# Shaping a nanobody against a VapC toxin

The surface this nanobody covers is mostly helical, with a methionine, two phenylalanines and a few leucines forming an oily patch ringed by lysines and glutamates. It belongs to a type II toxin-antitoxin system VapC family toxin from a Candidatus Woesearchaeota archaeon.

Target sequence: MRYCLDSNVIIDMFRGETAIKAKLESMEHYCITPVVLCELFKGAYAAQGKDEAIKLVEAFLHSAELLEFNEHACRLFGQRYASLKQKGKTTQESDLMIACTALSHNCILVTRNTKDFVNVQGLRVISV

Starting nanobody: EVQLVESGGGLVQAGGSLRLSCVASGITLNSPLNAWYRQPPGNERDWVATILVKKKKYADSVKGRFTVSRDNAKNTLYLQMNSLEPEDTATYYCWDANHMIWGQGTLVTVSS

A model of the two together, with the target as the first chain:
Amino acid sequence: MRYCLDSNVIIDMFRGETAIKAKLESMEHYCITPVVLCELFKGAYAAQGKDEAIKLVEAFLHSAELLEFNEHACRLFGQRYASLKQKGKTTQESDLMIACTALSHNCILVTRNTKDFVNVQGLRVISV
Amino acid sequence: EVQLVESGGGLVQAGGSLRLSCVASGITLNSPLNAWYRQPPGNERDWVATILVKKKKYADSVKGRFTVSRDNAKNTLYLQMNSLEPEDTATYYCWDANHMIWGQGTLVTVSS
Repeated sequence: MRYCLDSNVIIDMFRGETAIKAKLESMEHYCITPVVLCELFKGAYAAQGKDEAIKLVEAFLHSAELLEFNEHACRLFGQRYASLKQKGKTTQESDLMIACTALSHNCILVTRNTKDFVNVQGLRVISV
Repeated sequence: EVQLVESGGGLVQAGGSLRLSCVASGITLNSPLNAWYRQPPGNERDWVATILVKKKKYADSVKGRFTVSRDNAKNTLYLQMNSLEPEDTATYYCWDANHMIWGQGTLVTVSS
């Protein structure tokens, strides 16, 4: 099974959180979305130790599969966006892109806060 | 003081083997991500191998010949290098992602 990690999980793993490391040990394959990768590089290029922060993101990417934000994910985004709007619910578009990319690739989304994703129909979400 | 110290480099004939060690002091190497990099003479530092938690990954140029491992009891990261080629000549560096630190490097020279 492929496990799609959101930004906060990756960041807290690098901060040395033991509980997150233990949960990640049981997961077969790590994946990330292009939006998550953008967020990681955004943080790295803004960091005081920029060169080292960029190298950290690159090193992580060697060990994770970068999922494609493909046509199927884009169709899911439109469907889920319309559904949420009709129900009067909002979610950040970046979070919805992350969710729909994971959903289109049949991945389990791993997050620190399942609330951000509870309204995305069909998405399997676990917390760490 | 926090530091990483590589050892095990040297001169070896093509086809030979070496085992590099990287001993950490002042920190525990039970970091989520540790890596080996190498810098060939006159070139940029290139990625060689990564341990992310328990997942091991290798650059295409070394896959099948090099093995990375970590011994938490000895606080040591290893790189087993087999079937060495002249193109593997480089200074090898270990890296700890959690503390964003490098070792000083150990030179590997592979002769024809």

Residues are numbered sequentially along each chain, not by an antibody scheme. All structures here are predictions, and every verdict on binding is computed from them rather than measured. Each variant is built on and compared with the baseline, the best design up to that point.

## CDR1 and CDR2 around the oily patch

The first variant, N30V in CDR1, is expected to hurt badly. The binder's N30 makes a backbone hydrogen bond to target K21, and with valine the nanobody has no reliable predicted placement. Valine keeps the backbone groups, so that contact alone does not explain the drop.

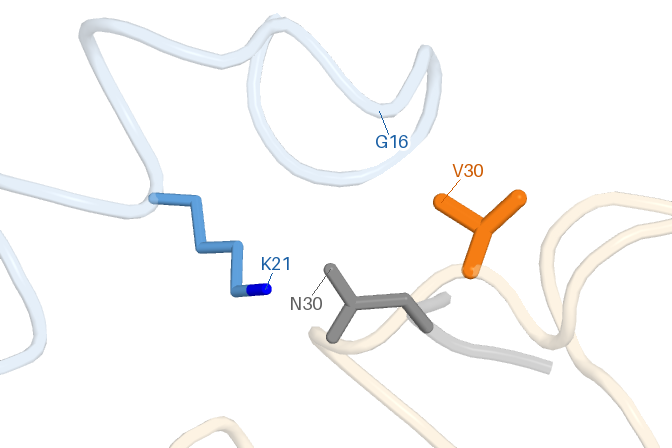
N30V beside target G16 and K21, with the old side chain in gray, the new one in orange and target residues in blue. These views use one predicted model apiece and draw its polar contacts as dashes; only those that persist from model to model count as bonds in the text.

L33W, also in CDR1, is expected to give a much weaker binder. Leucine rests against target F14, A59 and F60, whereas the tryptophan version cannot be positioned with confidence. The patch suits hydrophobic side chains, but a fused double ring may be more than it can hold.

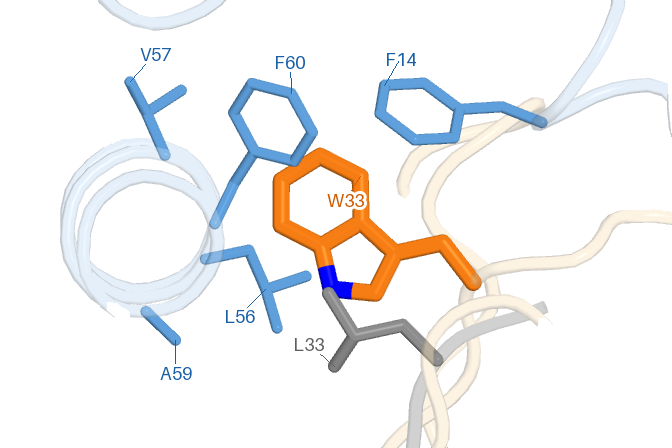
L33W with target F14, L56, A59 and F60.

In CDR2, L52F underperforms in silico. The binder's L52 nestles among target M13, Y30, F60 and S63, and phenylalanine leaves the binding mode uncertain. Both side chains are nonpolar, which suggests that shape matters here.

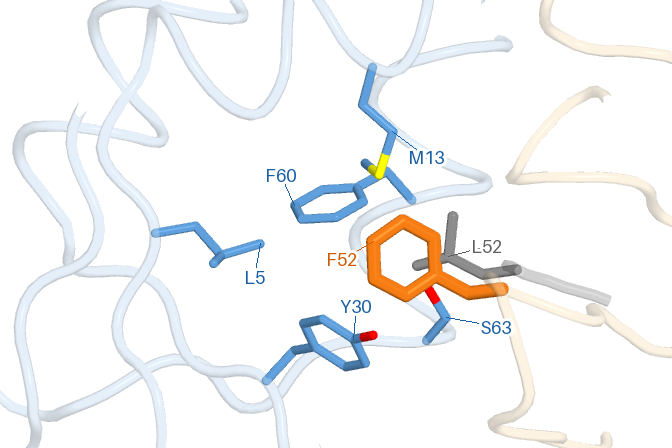
L52F among target M13, Y30, F60 and S63.

Together, P32L, K54R and N98D are expected to hurt severely. In the baseline, P32 lies against target M13 and F14, K54 leans on target E25, and N98 in CDR3 grazes target F14, R15 and G16. The variant has no trustworthy pose, and the blame cannot be divided among its changes.

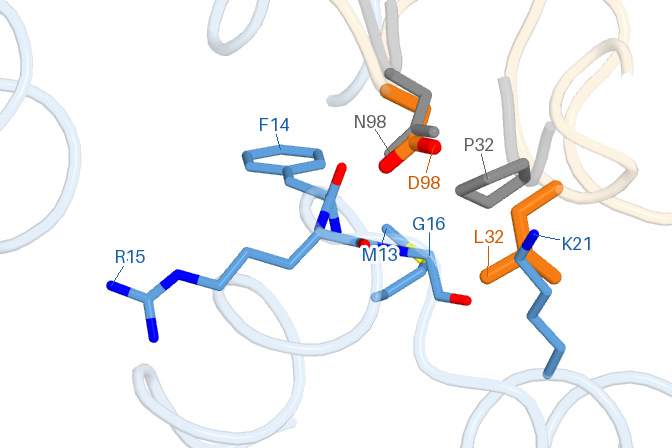
P32L and N98D near target M13, F14, R15 and G16.

S31D underperforms in silico by a wide margin. This CDR1 serine only brushes target K21. An aspartate might seem a natural partner for that lysine, yet no convincing complex emerges, and so light a contact does not tell us why.

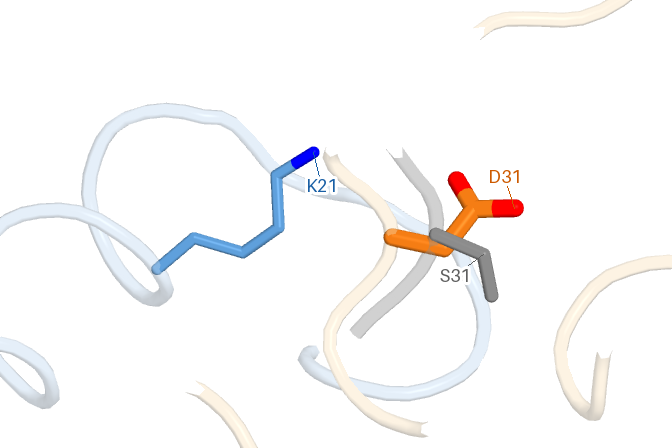
S31D next to target K21.

The combination of P32E, K57R and N98T is expected to be a far weaker binder. It alters the proline on target M13 and F14, the CDR2 lysine on target H62 and S63, and the asparagine skimming the target near G16. No dependable pose remains. Placing a charge against oily side chains is a plausible cost, though P32E is not tested alone.

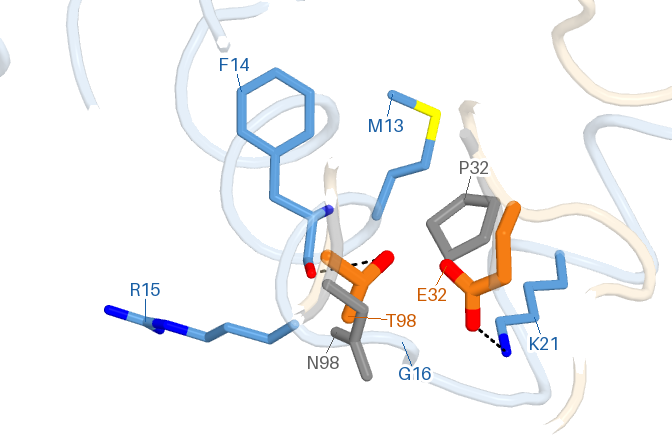
P32E and N98T near target M13, F14, R15 and G16.

L52R is expected to hurt a great deal. Leucine's contacts with target M13, Y30, F60 and S63 give way to an unresolved binding mode. Arginine is long and charged, and probably hard to bury in this largely nonpolar hollow. The starting design is still the baseline.

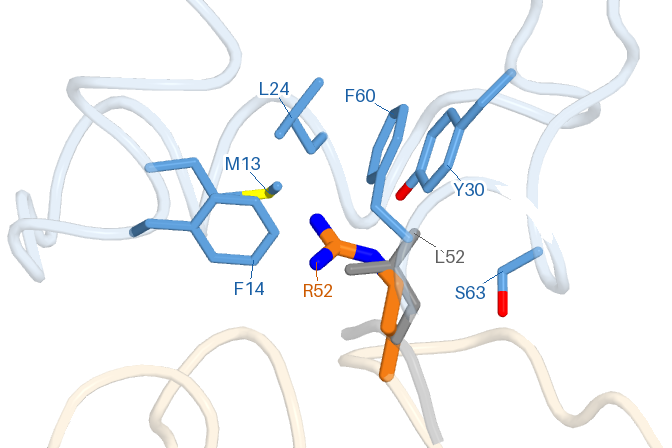
L52R, overlaid on the earlier design's pose, among target M13, Y30, F60 and S63.

## CDR3 and the rim of the site

A97G in CDR3 outperforms in silico and becomes the baseline. Alanine touches target F14, while glycine merely grazes target L56, and the binder's P32 loses its own contact with F14. Lost contacts do not explain a gain, but glycine's small size and flexibility may let the loop settle more comfortably.

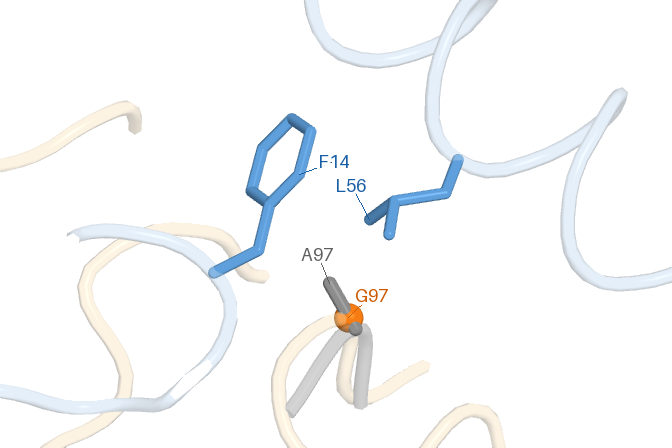
A97G beside target F14 and L56.

S31T, K54S, K55R and N98D, made together, are expected to hurt heavily. Apart from S31, which lightly touches target K21, each replaced residue hydrogen bonds to the target's backbone in the baseline: binder K54 to E25, binder K55 to E28, and binder N98 to G16. The variant cannot be placed reliably. Disturbing several polar anchors at once may be the cause.

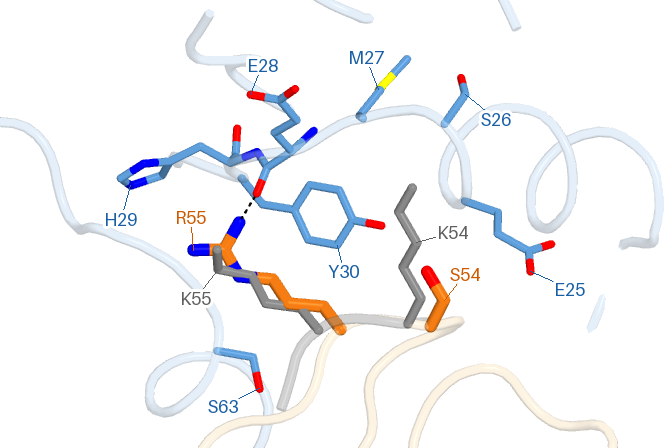
K55R and K54S near target E25, M27, E28 and Y30.

A variant with N30V, P32I and V53L is expected to be a stronger binder, and all three changes are carried forward. At binder position 30, valine gives up asparagine's side-chain hydrogen bond to target K21 but keeps the backbone one. I32 sits on target M13 as the proline did. L53 retains valine's contacts with target L24, E25 and Y30 and also reaches K21.

The binder's R70 is also no longer close to the like charge of target K21. Fuller packing and less repulsion could both contribute, but no single change can take the credit. N30V was very costly alone in the starting design, so its effect appears to depend on context.

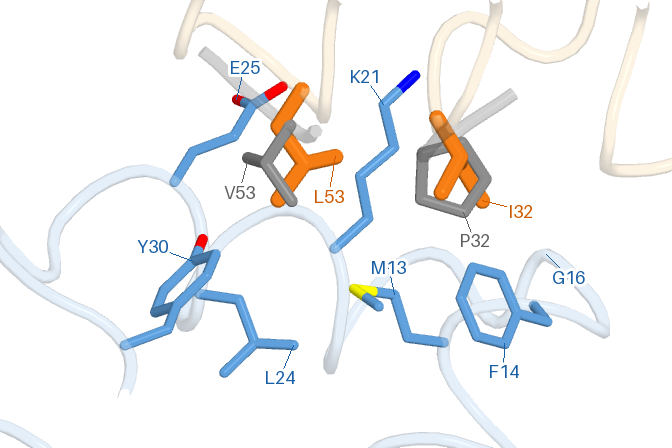
V53L and P32I with target M13, K21, L24, E25 and Y30.

G97K underperforms in silico. Where glycine hardly meets target L56, lysine lies against both F14 and L56 and hydrogen bonds to the F14 backbone. The binder's L53 also gains target M13, but its V30 loses the backbone bond to target K21. Filling this space may shift the nanobody's seating at a cost that outweighs the new contacts.

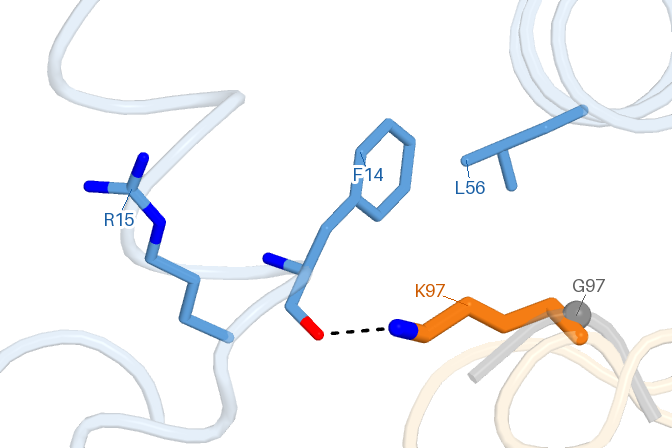
G97K with target F14, R15 and L56.

## The hydrophobic core and its CDR3 border

S31G, L33V and L52I are jointly expected to hurt. G31 skims target K21 just as serine did. V33 trades target F14, A59 and F60 for L56 alone, and I52 keeps target F60 and S63 but lets go of M13 and Y30.

Elsewhere, binder V30 meets target G16, binder T50 meets target A59, and binder W95 hydrogen bonds to target E52. These gains apparently cannot offset a thinner core, where side chains that branch close to the backbone reach fewer partners than leucine.

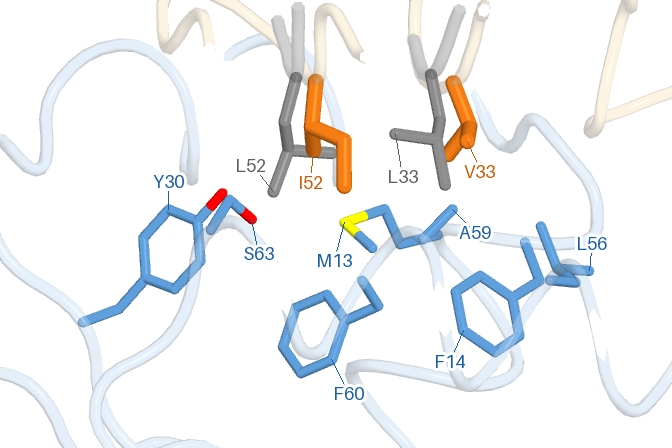
L52I and L33V with target M13, F14, Y30, L56, A59 and F60.

With G97D, the nanobody is expected to be a weaker binder. Aspartate replaces glycine's faint touch on target L56 with a contact on F14, and the backbone bond from binder V30 to target K21 disappears again. Both charges now fare worse than glycine, so the sign of the charge is unlikely to be the issue.

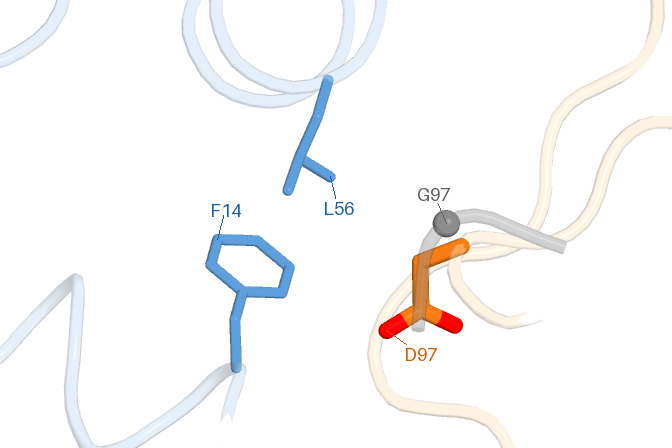
G97D beside target F14 and L56.

Combining L33P, L52Y and L53Q drastically underperforms in silico. The three binder leucines collectively cover target M13, F14, K21, L24, E25, Y30, A59, F60 and S63. Swapping them for a backbone-constraining proline and two more polar side chains leaves no credible pose, probably because so much nonpolar packing is disrupted at once.

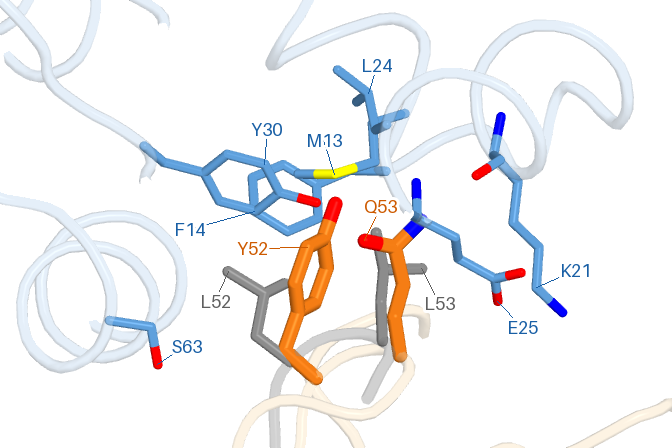
L52Y and L53Q, overlaid on the earlier design's pose, near target M13, L24, E25 and Y30.

G97Q is expected to hurt. Like lysine, glutamine reaches target F14 and L56 and hydrogen bonds to the F14 backbone, while binder V30 loses its bond to target K21. Glutamine is neutral and even alanine trails glycine, so the simplest inference is that this position prefers no side chain.

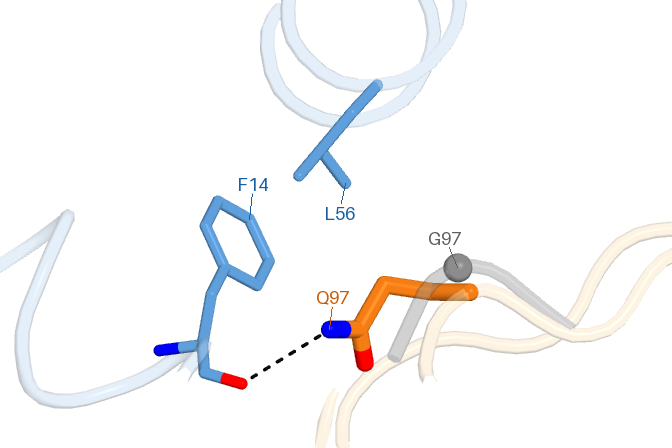
G97Q beside target F14 and L56.

## The acidic edge and the neighboring core

On its own, K54R is expected to help, and it joins the baseline. The CDR2 lysine has only a glancing contact with target E25 at this stage, whereas arginine lies against it and forms a salt bridge. Binder L53 also gains target M13, binder N98 hydrogen bonds to the M13 backbone, and framework W102 hydrogen bonds to target E52.

A well-placed charge pair probably contributes. The same change appeared in an earlier, much poorer variant, which shows how a combination can conceal the effect of one member.

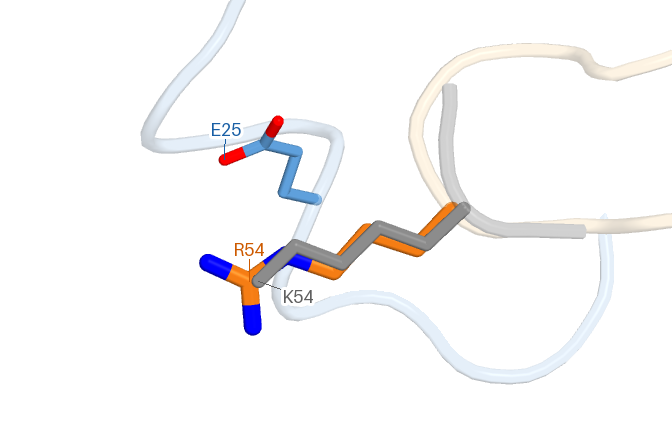
K54R next to target E25.

L33Y, L52R and L53G together are expected to give a much weaker binder. In the baseline, L33 touches target F14, L52 occupies its hollow by target F60, and L53 spans target M13, K21, L24, E25 and Y30. The variant yields no reliable placement. L52R was already very damaging alone, so this says little about the tyrosine or the glycine.

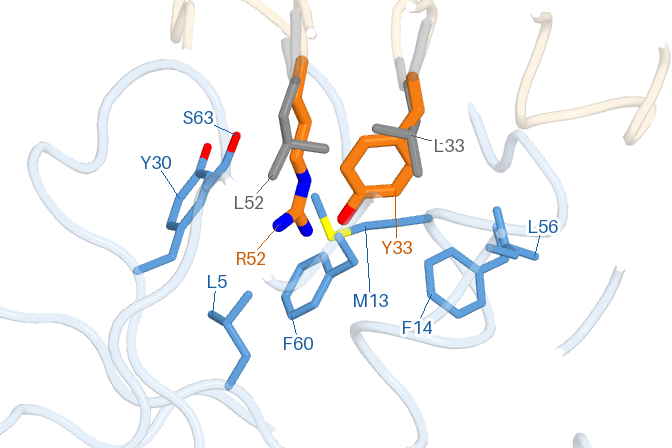
L52R and L33Y, overlaid on the earlier design's pose, near target M13, F14, Y30 and F60.

A variant carrying S31R, L33F, R54K and K56P outperforms in silico and takes over as the baseline. Where leucine touched only target F14, F33 contacts F14, L56, A59 and F60. The restored K54 keeps the salt bridge to target E25, so that pairing does not require arginine. R31 lacks even serine's light touch on target K21, and binder position 56 makes no lasting contact before or after.

Binder K55 gains a hydrogen bond to the backbone of target E25. Three contacts are lost: binder V30's backbone bond to target K21, binder K57's contact with target S63, and binder W102's bond to target E52. The V30 bond is therefore not essential to a good prediction. Phenylalanine's broader coverage is an attractive explanation for the gain, but no variant isolates it.

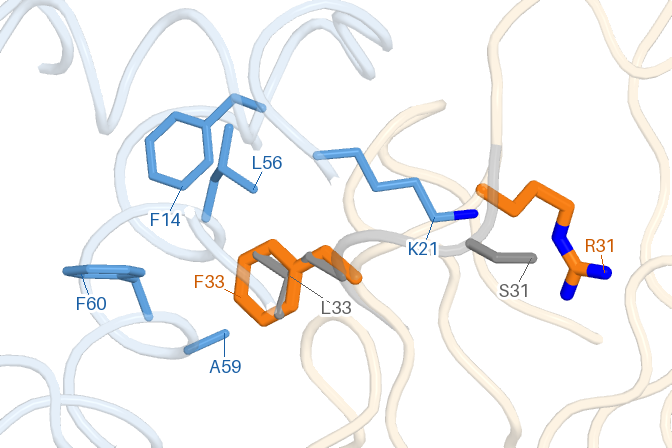
L33F and S31R with target F14, K21, L56, A59 and F60.

## What the target wants from a binder

That last variant is the best overall. It differs from the start by N30V, S31R, P32I, L33F, V53L, K56P and A97G, has a confidently predicted interface, and is expected to be a much stronger binder.

Final nanobody: EVQLVESGGGLVQAGGSLRLSCVASGITLVRIFNAWYRQPPGNERDWVATILLKKPKYADSVKGRFTVSRDNAKNTLYLQMNSLEPEDTATYYCWDGNHMIWGQGTLVTVSS

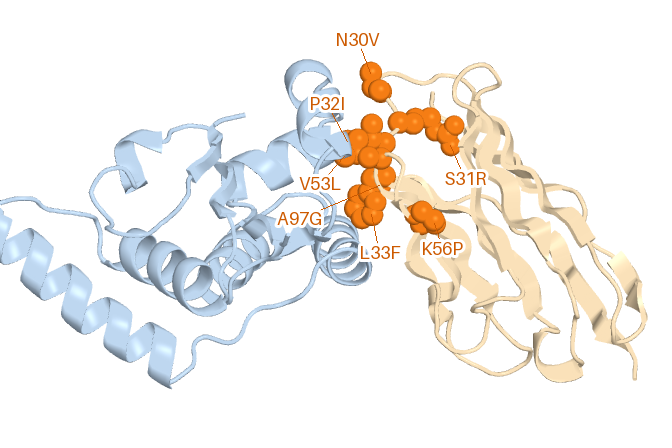
The whole final complex, with the target in pale blue, the binder in pale orange and the side chains that differ from the start as orange spheres.

The predictions favor a closely fitted hydrophobic core. Binder F33 covers target F14, L56, A59 and F60, binder L52 sits among target M13, Y30, F60 and S63, and binder I32 and L53 meet target M13, with L53 extending to L24. Leucine is the preferred residue among those tried at 52. Position 33 accommodates leucine or phenylalanine, though the case for phenylalanine, like that for I32 and L53, comes from combined changes.

Around the core, they favor lysine or arginine at binder position 54 to pair with target E25, and glycine at binder position 97. The best design also uses its K55 and N98 to hydrogen bond to the target's backbone. Its W47 rests on target H62, and its W95, M100 and W102 cover the helix bearing target E52, K55 and L56, although these four are never varied.

The predictions argue against tryptophan at binder position 33, phenylalanine or arginine at 52, aspartate at 31, and each side chain tried at 97. On this surface, they favor nonpolar side chains that fit their space and a positive charge at the acidic rim over simply adding contacts.